User: The target is a GH32 C-terminal domain-containing protein from Gramella crocea: MNNEFSFNLPVKNINKVEFVLSNKQNDSLKFGFNKTDHQFYVNRKKSGITDFSEKFTQKIATAPRIVKSDTLKVHFILDKTSIEIFYDDGATVMSEIFFPNKPYDTFTITTNSNFTIQDMEINKIDLE
The starting binder is a nanobody: DVQLVESGGGSVQAGGSLRLSCAASGRTSDLLNMAWFRQAPGKEREFVVAIILRFGRTSYADSVKGRFTISVDNAKDTVYLQMNSLKPEDTAVYYCAAVGRNYENGGVDHYWGLGTQVTVSS
Where do they meet?

Advisor: The nanobody covers target strands bearing H75, I77, E84, F86 and V93 to E96, along with loop residues R44, I66 and D88 to G90. All three CDRs and part of the framework contribute. Numbering is sequential along each chain. The structures and binding effects here may be reasonable, but they are computed, not measured.

User: In CDR2, the binder's R57 hydrogen-bonds to target H75. What does R57->K do?

Advisor: This mutant is predicted to bind more tightly and becomes the reference, the design that further replacements build on and are compared with. K57 only grazes target S6, H75 and D89, so its contacts don't explain the gain.

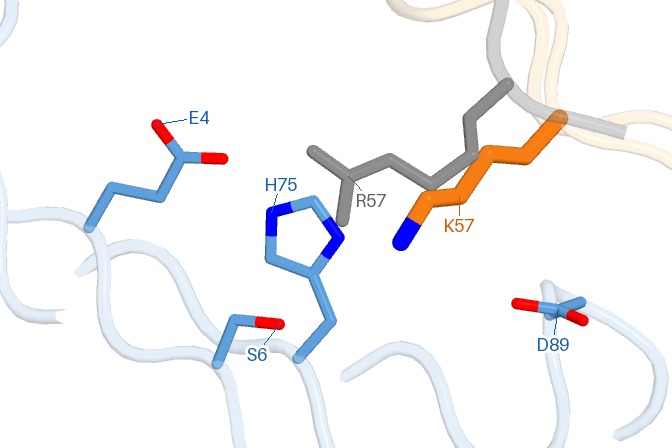
R57->K near target E4, S6, H75 and D89, with the old side chain gray, the new one orange and target residues blue. The close-ups each come from a single predicted structure, whose polar contacts are dashed; the text goes by what most predictions agree on, which may be fewer bonds.

User: R101 in CDR3 forms a salt bridge with target E84. What about R101->H?

Advisor: Predicted binding is about the same, so the reference keeps arginine. Histidine rests against E84 and hydrogen-bonds to both it and target S95, which may make up for the salt bridge.

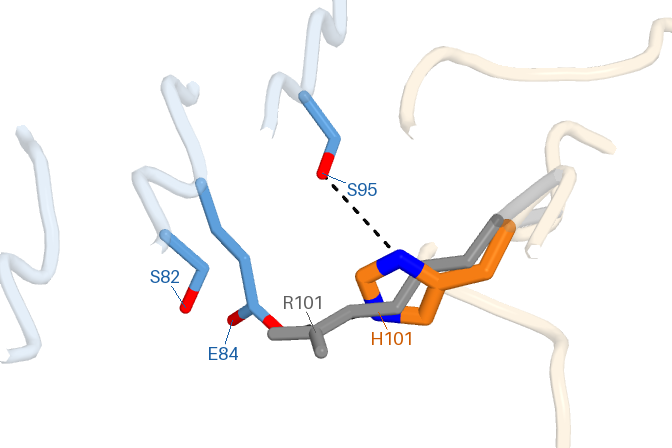
R101->H beside target S82, E84 and S95.

User: The backbone of G106 in CDR3 hydrogen-bonds to the backbone of target E96 and I97. How does G106->L fare?

Advisor: It is predicted to bind far more weakly. No reliable binding arrangement emerges, so I can only infer that this stretch needs glycine's small size or flexibility.

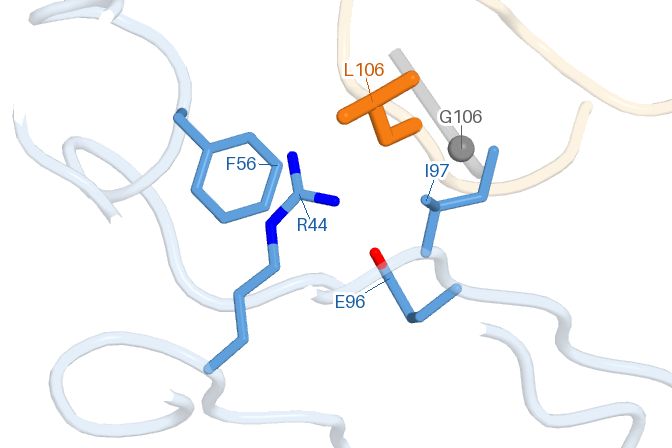
G106->L with target R44, F56, E96 and I97.

User: Next door, the binder's G107 lightly touches target S95 and E96. And G107->N?

Advisor: The mutant is predicted to bind more weakly. Asparagine brushes the same residues plus target R44 and A61, probably adding bulk without a firm interaction in return.

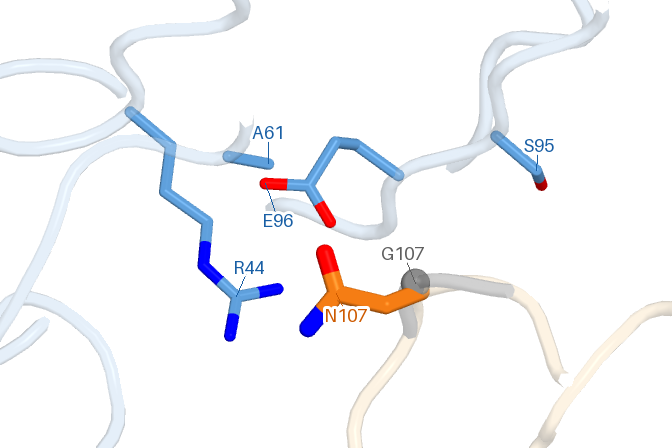
G107->N among target R44, A61, S95 and E96.

User: I52 in CDR2 sits against target F86, D89 and G90. What happens with I52->K?

Advisor: Much weaker binding is predicted, and the nanobody's placement is uncertain. Burying a charge against the F86 ring is a likely cost, even with acidic D89 nearby.

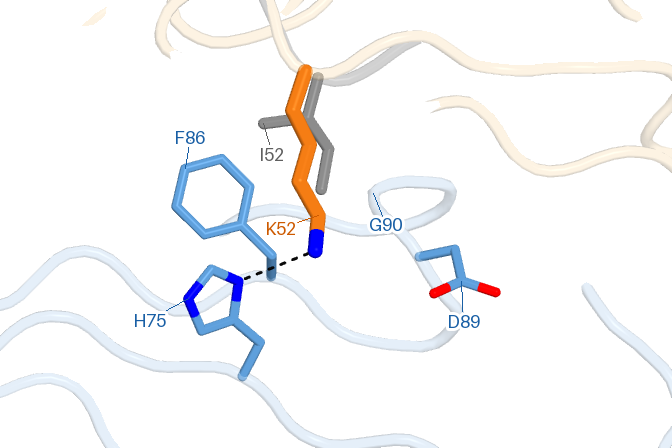
I52->K with target H75, F86, D89 and G90.

User: N33 in CDR1 hydrogen-bonds to the target's G90 backbone and contacts its V93. What about N33->L?

Advisor: This one is predicted to bind far more weakly, with no dependable model of the complex. Leucine is similar in size but lacks the amide, suggesting that the hydrogen bond matters.

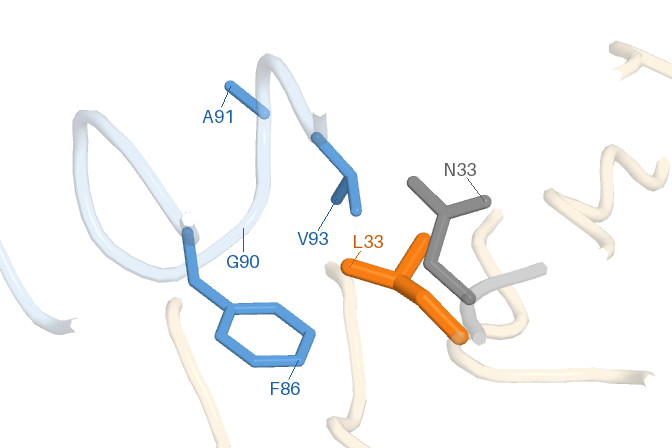
N33->L near target F86, G90, A91 and V93.

User: F55 in CDR2 lies against target H75, I77 and F86. What does F55->W do?

Advisor: It leaves predicted binding essentially unchanged, and F55 stays. Tryptophan meets the same residues, while the binder's R54 gains contact with target I77. Either aromatic ring seems to cover this patch adequately.

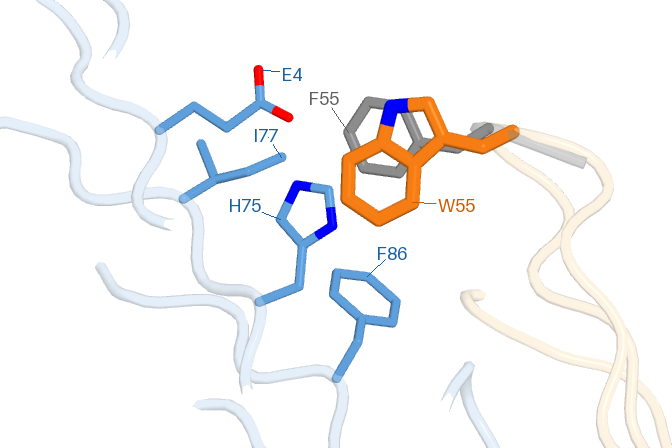
F55->W beside target E4, H75, I77 and F86.

User: Back at the binder's R101, the salt-bridge partner of target E84, what about R101->D?

Advisor: The mutant is predicted to bind much more weakly. It cannot be placed reliably, but aspartate would plausibly repel E84. Since histidine is tolerated, a hydrogen-bond donor may suffice here without a full positive charge.

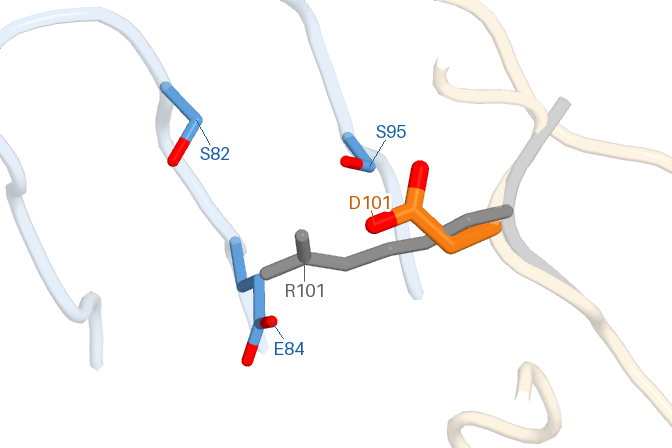
R101->D laid onto the earlier design's pose, with target S82, E84 and S95.

User: L32 in CDR1 nestles against target E84, F86 and V93. How does L32->I compare?

Advisor: Binding is predicted to be far weaker. Isoleucine keeps F86 and V93 but loses E84, and the binder's V108 loses contact with target M94. Branching closer to the backbone may disturb the fit beyond this one position.

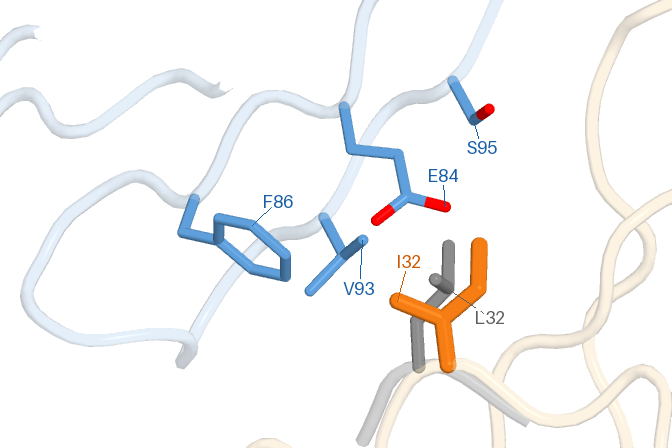
L32->I with target E84, F86, V93 and S95.

User: What about N33->G, at the binder asparagine that meets target G90 and V93?

Advisor: It is predicted to bind far more weakly, and its contacts are uncertain. Neither glycine nor leucine can make the side-chain hydrogen bond to G90, which is the simplest explanation for both results.

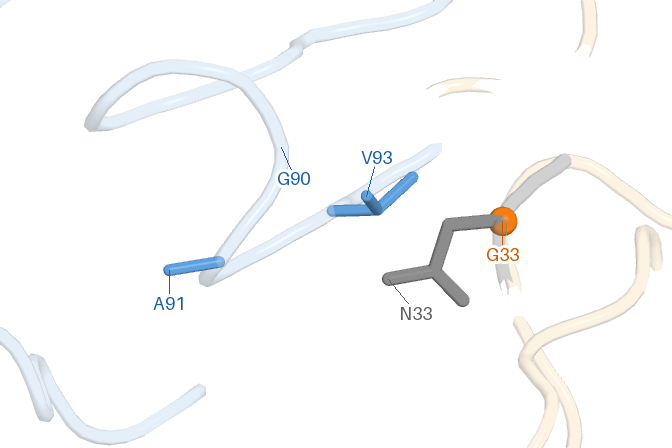
N33->G laid onto the earlier design's pose, with target G90, A91 and V93.

User: And I52->Q, where the binder's isoleucine contacts target F86, D89 and G90?

Advisor: Weaker binding is predicted. Glutamine keeps F86 and hydrogen-bonds to target H75, but gives up D89 and G90. The binder's S59 also stops resting against D89, and its G106 loses the backbone bond to target I97. The new bond apparently cannot repay the looser fit.

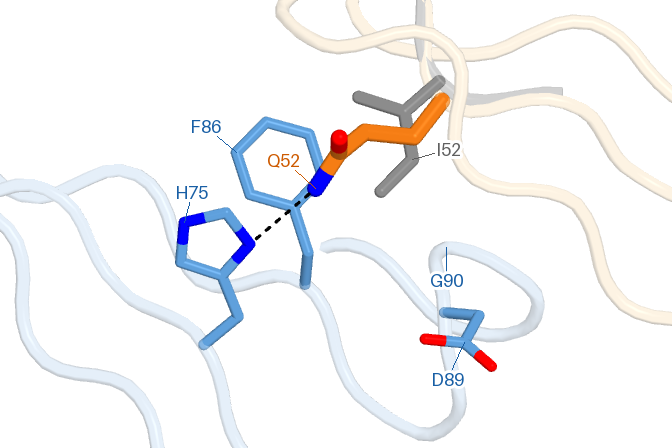
I52->Q near target H75, F86, D89 and G90.

User: With those same target neighbors, what does I52->L do?

Advisor: This mutant is predicted to bind far more weakly. Leucine retains F86 but loses D89 and G90. Hydrophobicity alone seems insufficient: isoleucine's shape probably lets it meet the ring and the loop together.

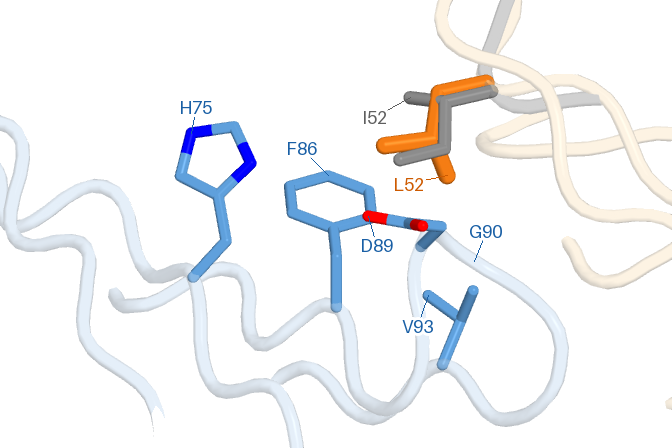
I52->L among target H75, F86, D89, G90 and V93.

User: T58 in CDR2 makes glancing contact with target D89. What about T58->S?

Advisor: Predicted binding hardly moves, and the reference keeps threonine. Serine skims D89 in the same way, so the missing methyl group probably contributes little.

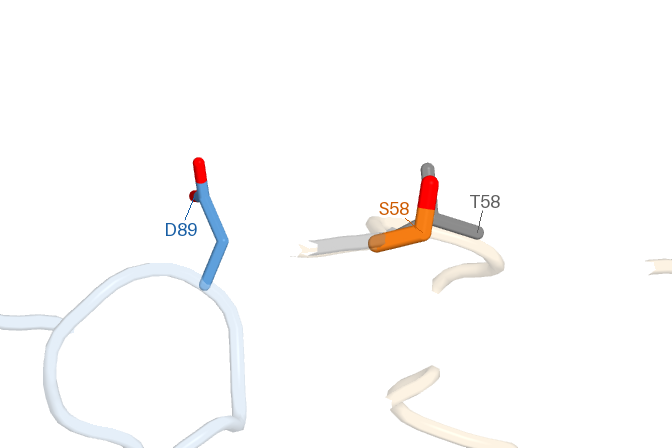
T58->S beside target D89.

User: Returning to the binder's G106 and its backbone bonds to target E96 and I97, how does G106->Y fare?

Advisor: It is predicted to bind much more weakly. Tyrosine lies against target R44, F56 and I97, but those backbone bonds disappear, as does the one from the binder's N105 to R44. Accommodating the ring likely displaces the loop.

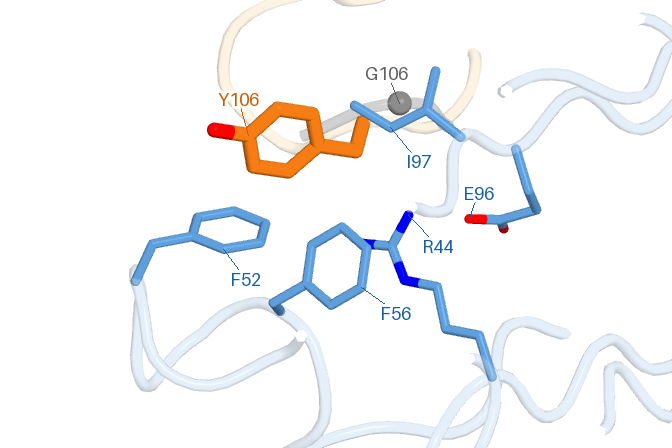
G106->Y with target R44, F52, F56, E96 and I97.

User: And G106->V, at that same backbone-bonded glycine?

Advisor: The mutant is predicted to bind more weakly, though the loss is smaller than with leucine or tyrosine. Valine contacts target A61, while the bonds to target E96, I97 and R44 are lost. All three replacements suggest that a side chain here hinders the loop's close approach.

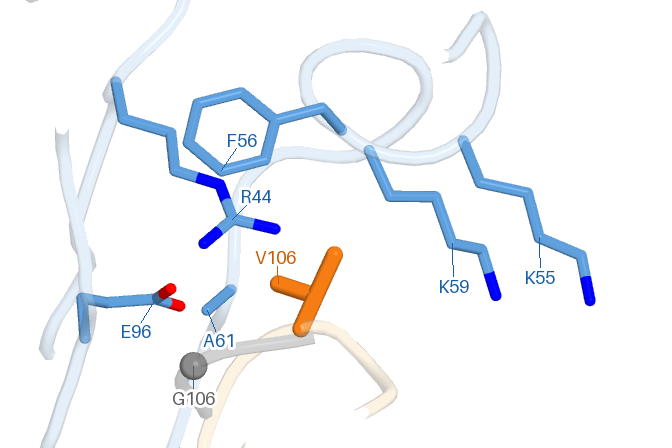
G106->V with the old binder laid onto the new pose, near target R44, K55, F56, K59, A61 and E96.

User: N105 in CDR3 hydrogen-bonds through its backbone to target R44. What does N105->Y do?

Advisor: It is predicted to bind more tightly and becomes the reference. Y105 keeps the bond to R44. The binder's G106 loses its backbone bonds, while the backbone of its G107 gains bonds to the target's S95 backbone and to E96. The benefit may come from the loop resettling along the strand, since no contact of the ring itself explains it.

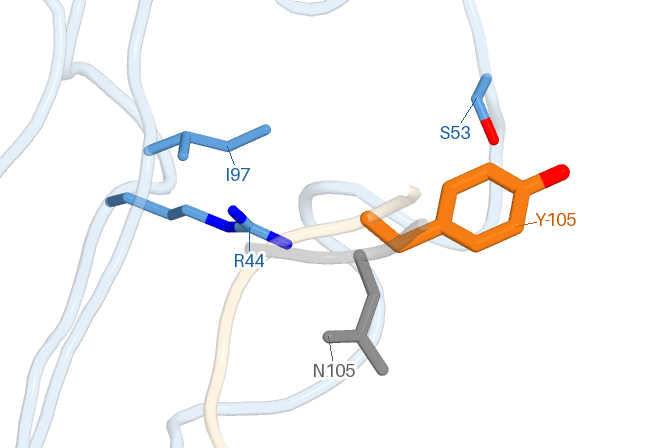
N105->Y near target R44, S53 and I97.

User: Which design is best overall?

Advisor: R57->K/N105->Y, which is predicted to bind far more tightly than the starting nanobody. Its interface is modelled with confidence, and in it K57 hydrogen-bonds to target H75.
Its sequence is: DVQLVESGGGSVQAGGSLRLSCAASGRTSDLLNMAWFRQAPGKEREFVVAIILRFGKTSYADSVKGRFTISVDNAKDTVYLQMNSLKPEDTAVYYCAAVGRNYEYGGVDHYWGLGTQVTVSS

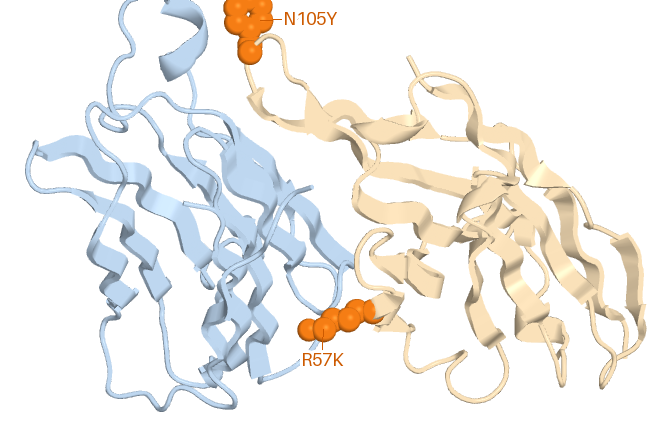
The whole final complex, with the target pale blue, the binder pale orange and the R57->K/N105->Y side chains as orange spheres.

User: What does this target want from a binder?

Advisor: The predictions favor a precise fit around target F86, G90 and V93: leucine at binder position 32, isoleucine at 52 and a hydrogen-bonding asparagine at 33. Position 55 accepts phenylalanine or tryptophan, 58 accepts threonine or serine, and 57 prefers lysine to arginine. Opposite target E84, position 101 suits arginine or histidine.

They also favor a CDR3 backbone bonded along target S95 and E96, with tyrosine at binder position 105 and glycines at 106 and 107. The binder's F37 and F47 against target I66, and its V99 and V108 along target V93 to S95, add nonpolar contact, though no mutant tests them.

The predictions argue against an acid at 101, added bulk at 106 or 107, losing the amide at 33, and polar or charged residues at 52. Even exchanging leucine and isoleucine at 32 or 52 carries a large predicted cost.